Designing an antibody Fv against a Clostridium PAS fold protein

An arginine flanked by phenylalanines and valines marks this site on a PAS fold protein from Clostridium, placing a positive charge amid a largely hydrophobic surface.

Target sequence: MSNITALRGIKELPFIVANDDVIVEVSQQFLDMTEFTVEDFKNKNIVELFRVLRVGPGVSYENIDDTTDYFLFTKSFEVKFVNIKVTGDIQEKVYVF

Starting Fv: VH: EVQLVESGGGLIQPGGSLRLSCAASGLTLSTYDMHWVRQAPGKGLEWVSVLDYEGRTRYADSVKGRFTISRNNSKNTLYLQMNSLRAEDTAIYYCARVNYYPIDSWGQGTLVTVSS VL: DIQMTQSPSSVSASVGDRVTITCRASQGIYSILAWYQQKPGKAPQLLIYAASYLESGVPPRFSGSGSGTDFTLTITSLQPEDFASYYCQQNFQILSLTFGGGTKVEIK

The predicted pose of the binder on its target:
């Protein structure tokens, strides 16, 4: 668990952590929700994660609006609706689903 | 810029075979879901097949067992092998890319005519 | 599979007219629906995604609405370049993307 996730009290939530847009941490709750494995995302760019999950509507991962209900598709193609919250800076950015 | 260029269409007799190609530039095919969509003369669009980024395939019922979708990653080319062709397979065949969830890029199509 | 029923099959209209095209899904698909424009002799092009989001470069006279099973494409002031065929497509079943039957918009 990164210092940001521990300090923000989000360790039990579905989250990912990216350094310079490269995924460095994926929570077990995120893997459980999406049905993917850490190998599907490890060391991948955040853009690839959003593409794999088929996130919509009109998503720019750079300009996530925390008031929008986004949809994503799990590995079994189940649709989930989430609000995505982004905190931190480019050196350590946390996406909470 | 993304370009998809289909080739390999032509006139063939019923029962014959053709292999369609879709050469891609400006994208790496293996990172996207790639589809074939066809359109019979004067008719609407009909989904034919998909090869997803993980290599999973699906086919419309009308072509199952006769058509095979595949790709060659080193050539960045998608294929549709069409066997046991029938008159109702006559159509323009489009190669299409899904980015996220909609089709956002289409080729110009290649015509397949199946007639005696 | 999800069936998409599109109406009307054709419409005759004049430049400046308001044109409305409807699409109905056989089951709920939330807002996960696209619209495509196909000009004569050309490949289709993405017009609208997620029911109401315009693809880059699409003029604002086009709009989409709807969710669940009922969807509408509207052209508020028809231009000469809008005479084309329009197709809806459900994007909810990722490995079985079905289209509506199409609507041909013709000059009156």
């Amino acid at each position: 668990m990164s210092n940001i996730t521990a300090l923000r009290g989000i360790k039990e939530l579905p989250f990912i952590v990216a350094n310079d847009d490269v995924i460095v941490e994926v929570s077990q709750q995120f893997l459980d929700m999406t049905e993917f494995t850490v190998e599907d995302f490890k060391n991948k760019n955040i853009v690839e994660l959003f593409r794999v999950l088929r996130v919509g509507p009109g998503v720019s991962y750079e300009n996530i609006d925390d008031t929008t209900d986004y949809f994503l598709f799990t590995k079994s193609f189940e649709v989930k609706f989430v609000n995505i919250k982004v905190t931190g800076d480019i050196q350590e950015k946390v996406y909470v689903f | 810029e993304v370009q998809l260029v289909e080739s390999g269409g032509g006139l063939i007799q019923p029962g014959g075979s053709l292999r369609l190609s879709c050469a891609a530039s400006g994208l790496t095919l293996s990172t996207y879901d790639m589809h074939w969509v066809r359109q019979a003369p004067g008719k609407g669009l009909e989904w034919v097949s998909v090869l997803d980024y993980e290599g999973r395939t699906r086919y419309a019922d009308s072509v199952k067992g006769r058509f095979t979708i595949s790709r060659n990653n080193s050539k960045n080319t998608l294929y549709l092998q069409m066997n046991s062709l029938r008159a109702e397979d006559t159509a323009i065949y489009y190669c299409a890319r899904v980015n996220y969830y909609p089709i956002d890029s289409w080729g110009q199509g290649t015509l397949v005519t199946v007639s005696s | 599979d999800i069936q998409m029923t599109q109406s009307p099959s054709s419409v005759s209209a004049s430049v400046g007219d308001r044109v409305t095209i409807t699409c109905r899904a056989s089951q709920g698909i939330y807002s996960i629906l696209a619209w495509y424009q196909q000009k004569p002799g050309k490949a289709p092009q993405l017009l609208i995604y997620a029911a109401s989001y315009l693809e880059s470069g699409v003029p604002p006279r086009f709009s989409g609405s709807g969710s669940g099973t009922d969807f509408t494409l509207t052209i508020t002031s028809l231009q000469p370049e809008d005479f084309a065929s329009y197709y809806c497509q459900q994007n909810f079943q990722i490995l079985s993307l079905t289209f509506g039957g199409g609507t041909k918009v013709e000059i009156k």

All structures and binding changes here come from a model's assessment of each predicted interface, not from measurement. Numbering runs sequentially along each chain, making that arginine target Arg54. Each candidate is built from, and compared with, the best design so far, called the reference.

1. Problem: Heavy-chain Tyr100 rests against target Phe50, Arg51, Arg54 and Val55, and heavy-chain Tyr101 against target Gly56 and Phe71. What does Y100R/Y101T do? Solution: It is predicted to boost binding and becomes the reference. Arg100 gives up target Arg51 but hydrogen-bonds to the backbone of Val55 and Gly58, while Thr101 meets target Phe71 and Phe73. The heavy-chain Thr31 backbone also gains a hydrogen bond to target Arg51. These bonds may help, though neither replacement can be credited alone.

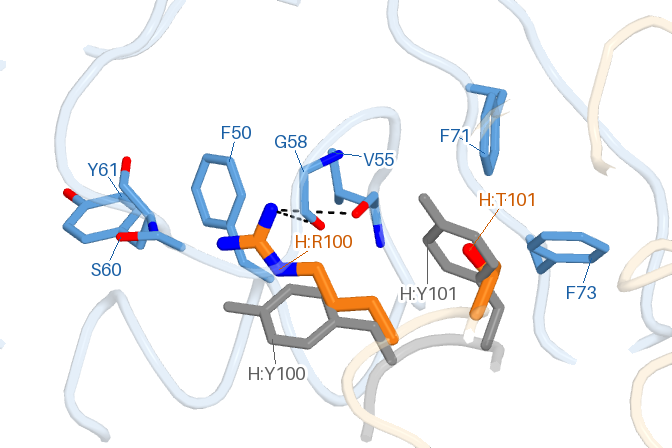
Heavy-chain Y100R/Y101T, with old side chains gray, new ones orange, and target residues including Val55, Gly58, Phe71 and Phe73 blue. Only one of the repeated predictions is pictured each time, with dashes for its possible hydrogen bonds; only those that persist from model to model count as bonds in the text.

2. Problem: Heavy-chain Tyr53 touches target Val52 and Arg54 and, like heavy-chain Arg100, hydrogen-bonds to target backbone. How does Y53M/R100Y fare? Solution: Predicted binding is about unchanged. Met53 contacts target Arg51 and Val52, and Tyr100 contacts target Phe50, Arg51, Arg54 and Val59. This packing may offset the lost hydrogen bonds.

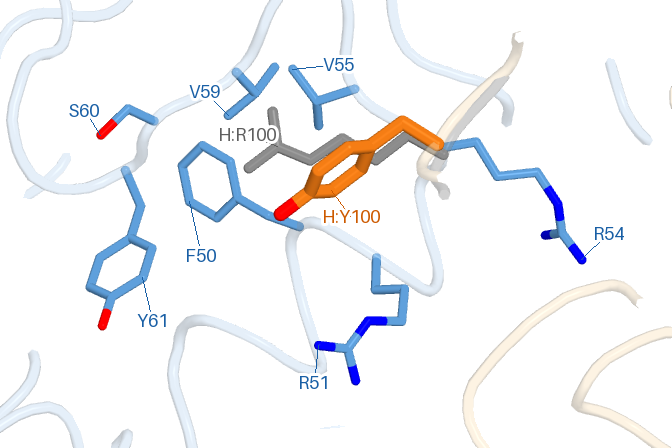
Heavy-chain R100Y near target Phe50, Arg51, Arg54 and Val59.

3. Problem: Heavy-chain Thr31 lies against target Arg51 and hydrogen-bonds to it. What follows from T31I? Solution: The calculation has no real preference. Isoleucine keeps both interactions, probably because the bond uses the binder's backbone.

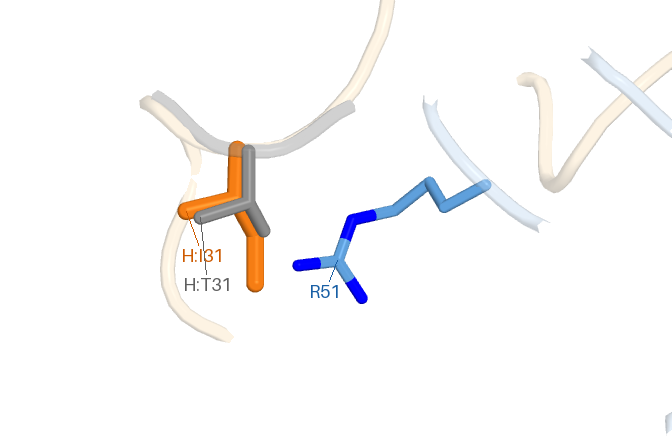
Heavy-chain T31I beside target Arg51.

4. Problem: Heavy-chain Asp104 has no consistent target partner, while light-chain Tyr49 covers target Pro57 and Gly58. What about D104N/Y49E? Solution: Expected affinity stays similar. Asn104 remains unengaged, and Glu49 touches target Pro57 and hydrogen-bonds to the Gly58 backbone, perhaps an even trade for aromatic packing.

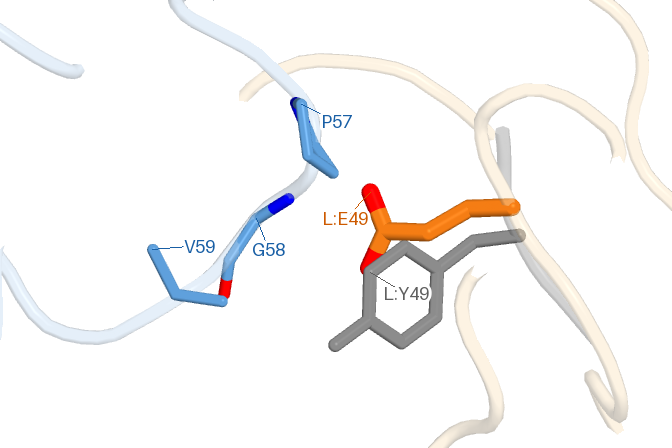
Light-chain Y49E with target Pro57, Gly58 and Val59.

5. Problem: Light-chain Ile94 sits among target Arg54, Phe73 and Phe77. How does I94P compare? Solution: It is predicted to bind about equally well. Proline reaches the same residues, suggesting that a compact nonpolar ring suffices.

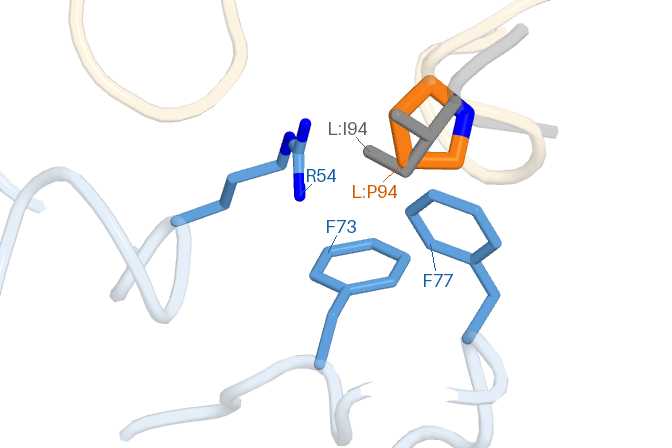
Light-chain I94P among target Arg54, Phe73 and Phe77.

6. Problem: Heavy-chain Asp33 forms a salt bridge with target Arg54. What is the effect of D33E? Solution: The candidate is expected to be a much weaker binder, and the model cannot place it reliably. With charge conserved, the likely cause is length: an extra methylene could push the carboxylate out of position.

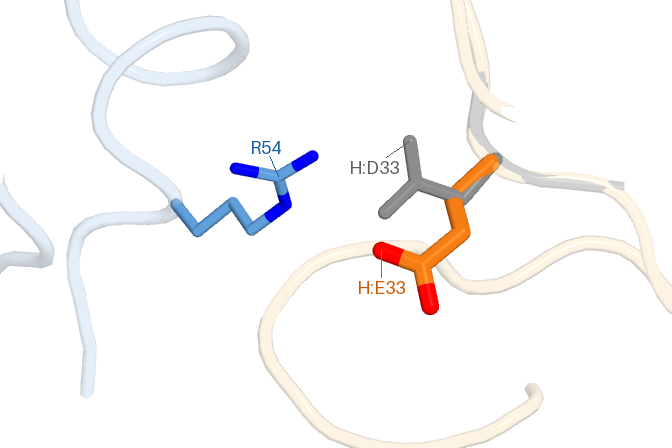
Heavy-chain D33E overlaid on the reference pose, with target Arg54.

7. Problem: Heavy-chain Arg58, in CDR-H2, makes no lasting contact with the target. What does R58G do? Solution: It is expected to enhance affinity and becomes the reference. Gly58 has no target partner either, but heavy-chain Arg56 gains a hydrogen bond to the backbone of target Lys75. The benefit seems indirect, perhaps from a loop adjustment or less positive charge facing a basic site.

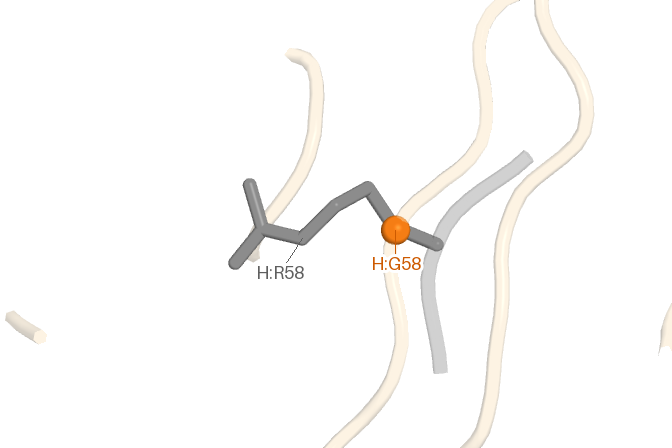
Heavy-chain R58G, with no target residue near enough to draw.

8. Problem: Heavy-chain Pro102 lacks a regular target contact, whereas light-chain Ile94 meets target Arg54, Phe73 and Phe77. How does P102R/I94D fare? Solution: It is strongly disfavored by the calculation, which finds no dependable binding arrangement. Burying aspartate beside phenylalanines could be costly, as could reshaping CDR-H3 by removing its proline.

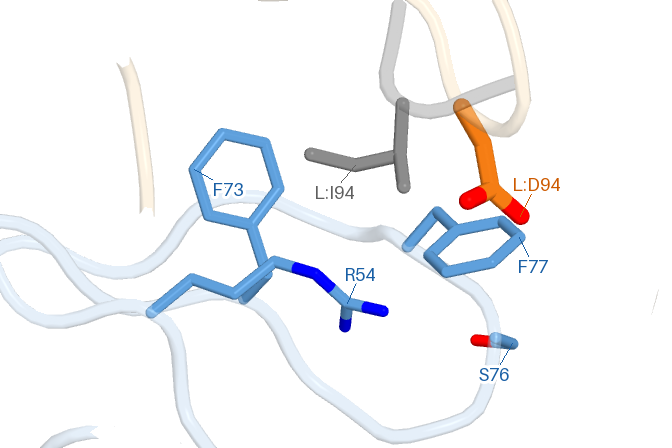
Light-chain I94D overlaid on the reference pose, with target Arg54, Phe73 and Phe77.

9. Problem: Heavy-chain Tyr53 leans on target Val52 and Arg54, heavy-chain Arg56 leans on target Phe77, and both hydrogen-bond to target backbone. What happens with Y53E/R56H? Solution: It is predicted to bind far worse. Its placement is too uncertain to assign contacts, but shorter side chains may fail to preserve this packing and bonding.

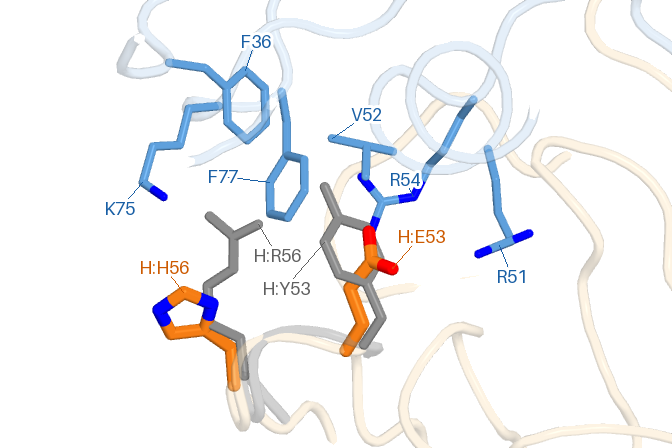
Heavy-chain Y53E/R56H overlaid on the reference pose, with target Val52, Arg54, Lys75 and Phe77.

10. Problem: Heavy-chain Tyr32 lies against target Arg51, and light-chain Ile94 against target Arg54, Phe73 and Phe77. What does Y32K/I94M bring? Solution: It is predicted to diminish binding sharply. Lys32 pairs with target Glu62, while Met94 touches target Arg51 and Arg54 and leaves the phenylalanines. The binder appears to shift, and the new salt bridge may not repay the lost hydrophobic contact.

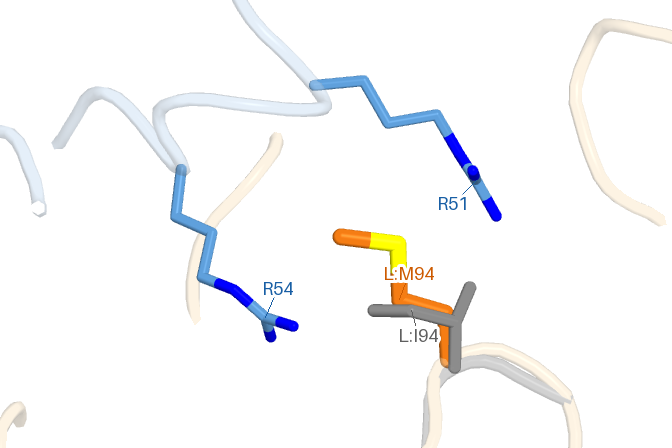
Light-chain I94M with target Arg51 and Arg54, the reference overlaid on the candidate's pose.

11. Problem: The heavy-chain Thr31 backbone bonds to target Arg51, and light-chain Asn91 grazes target Phe73. How does T31S/N91S compare? Solution: Predicted binding holds roughly level. Both serines retain those roles, which apparently ask little of the side chains, although heavy-chain Arg100 loses touch with target Gly58.

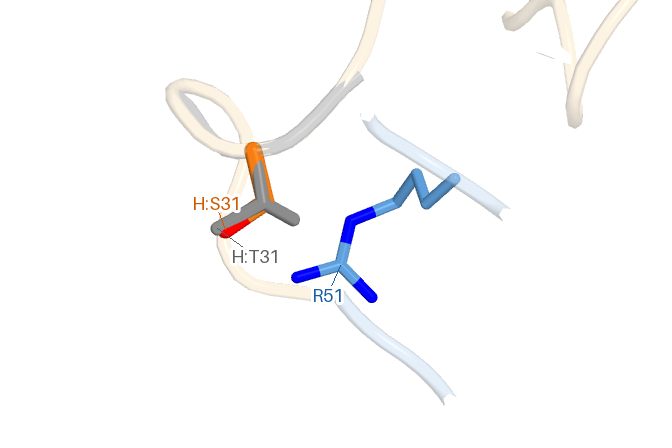
Heavy-chain T31S beside target Arg51.

12. Problem: What does heavy-chain T31S do alone, at that same contact with target Arg51? Solution: The calculation again finds little difference. The backbone hydrogen bond persists, so threonine's methyl group seems dispensable.

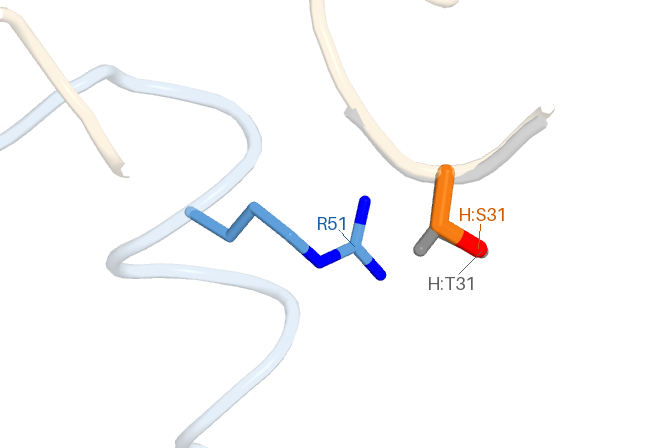
Target Arg51 and the heavy-chain T31S replacement.

13. Problem: Heavy-chain Glu54 makes a salt bridge with target Lys75. What follows from E54D? Solution: Affinity is expected to stay about the same. The shorter aspartate hardly reaches the lysine, suggesting that this bridge contributes little.

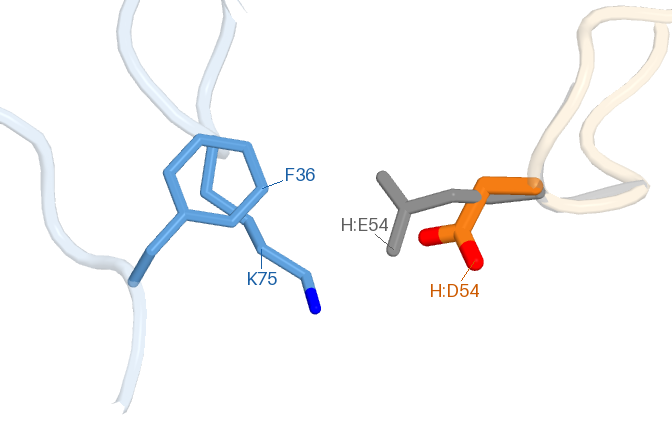
Heavy-chain E54D with target Phe36 and Lys75.

14. Problem: Heavy-chain Tyr53 engages target Val52 and Arg54, and heavy-chain Arg56 engages target Lys75 and Phe77. What about Y53W/R56S? Solution: It is expected to reduce affinity greatly. The Fv docks differently, with Trp53 against target Asn45, Val47, Glu48 and Arg51, and Ser56 unengaged. Tryptophan's bulk, the loss of arginine's reach, or both may unseat CDR-H2.

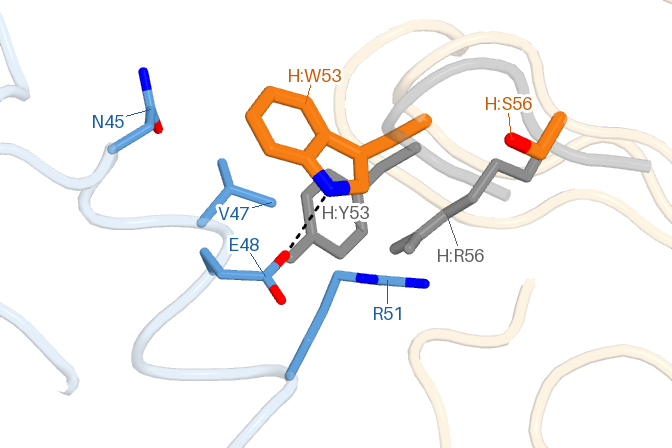
Heavy-chain Y53W/R56S with target Asn45, Val47, Glu48 and Arg51, the reference overlaid on the candidate's pose.

15. Problem: Heavy-chain Tyr32 contacts target Arg51, while light-chain Ile32 nestles against target Phe71, Phe73 and Val79. How does Y32Q/I32V fare? Solution: It is predicted to bind much worse. Glutamine only brushes target Arg51, and valine retains just target Phe71. Thinner packing at both positions is the probable cause.

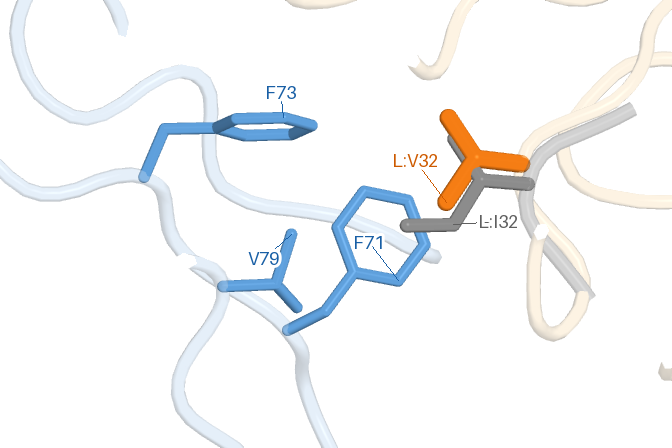
Light-chain I32V with target Phe71, Phe73 and Val79.

16. Problem: Starting from those same contacts of heavy-chain Tyr32 and light-chain Ile32, what does Y32Q/I32L do? Solution: It is expected to be a weaker binder, though the drop is smaller. Leucine keeps target Phe71, Phe73 and Val79, which likely explains its advantage over valine. The remaining deficit may reflect glutamine's faint contact with target Arg51, but leucine could share the blame.

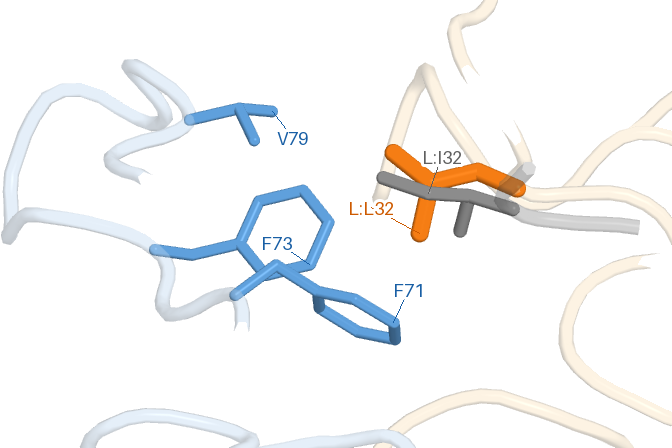
Light-chain I32L with target Phe71, Phe73 and Val79.

17. Problem: Heavy-chain Tyr32 touches target Arg51, and heavy-chain Arg100 spans target Phe50, Arg54, Val55 and Gly58. What results from Y32R/R100L? Solution: It is heavily disfavored by the calculation. Arg32 hydrogen-bonds to target Ser60 instead, while Leu100 merely skims target Arg54 and Val55. Leucine's side chain cannot bond to backbone, and lost reach or the missing tyrosine ring may also matter.

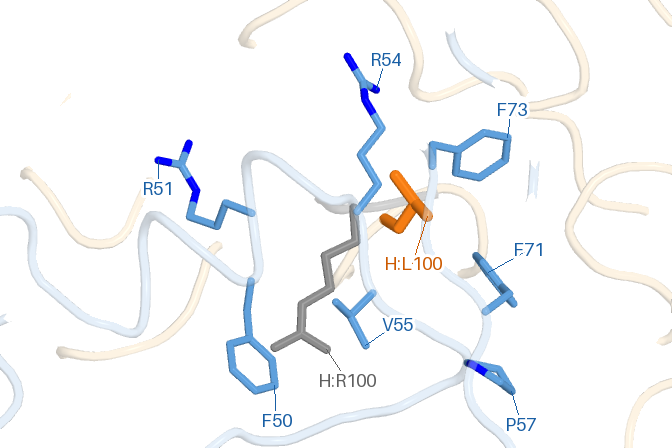
Heavy-chain R100L near target Phe50, Arg51, Arg54 and Val55.

The best design is candidate 7, carrying heavy-chain R58G/Y100R/Y101T and the original light chain. It is predicted to bind far better than the start, with a confidently modelled interface.

Final Fv: VH: EVQLVESGGGLIQPGGSLRLSCAASGLTLSTYDMHWVRQAPGKGLEWVSVLDYEGRTGYADSVKGRFTISRNNSKNTLYLQMNSLRAEDTAIYYCARVNRTPIDSWGQGTLVTVSS VL: DIQMTQSPSSVSASVGDRVTITCRASQGIYSILAWYQQKPGKAPQLLIYAASYLESGVPPRFSGSGSGTDFTLTITSLQPEDFASYYCQQNFQILSLTFGGGTKVEIK

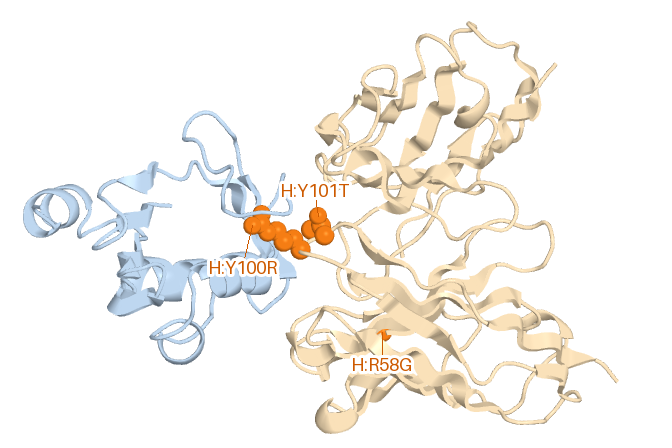
The whole final complex, target pale blue and binder pale orange, with side chains changed from the start as orange spheres.

The predictions favor short acidic side chains at target Arg54, which pairs with heavy-chain Asp33 and Asp52; even glutamate is disfavored at position 33. They also favor nonpolar coverage of target Phe71, Phe73, Phe77 and Val79, with isoleucine at light-chain 32 and isoleucine or proline at light-chain 94. In the heavy chain, the preferred design combines Arg100 along the target backbone, Thr101 against the phenylalanines, and glycine at 58. It keeps Tyr32 against target Arg51, Tyr53 against target Val52 and Arg56 against target Phe77, although the evidence for these comes from paired replacements.

Heavy-chain 31 and 54 and light-chain 49 and 91 appear tolerant of the replacements tried. The calculations argue against removing the ring at heavy-chain 32, changing heavy-chain 53 and 56 together, or shrinking light-chain 32 and, more tentatively, against placing a charge at light-chain 94.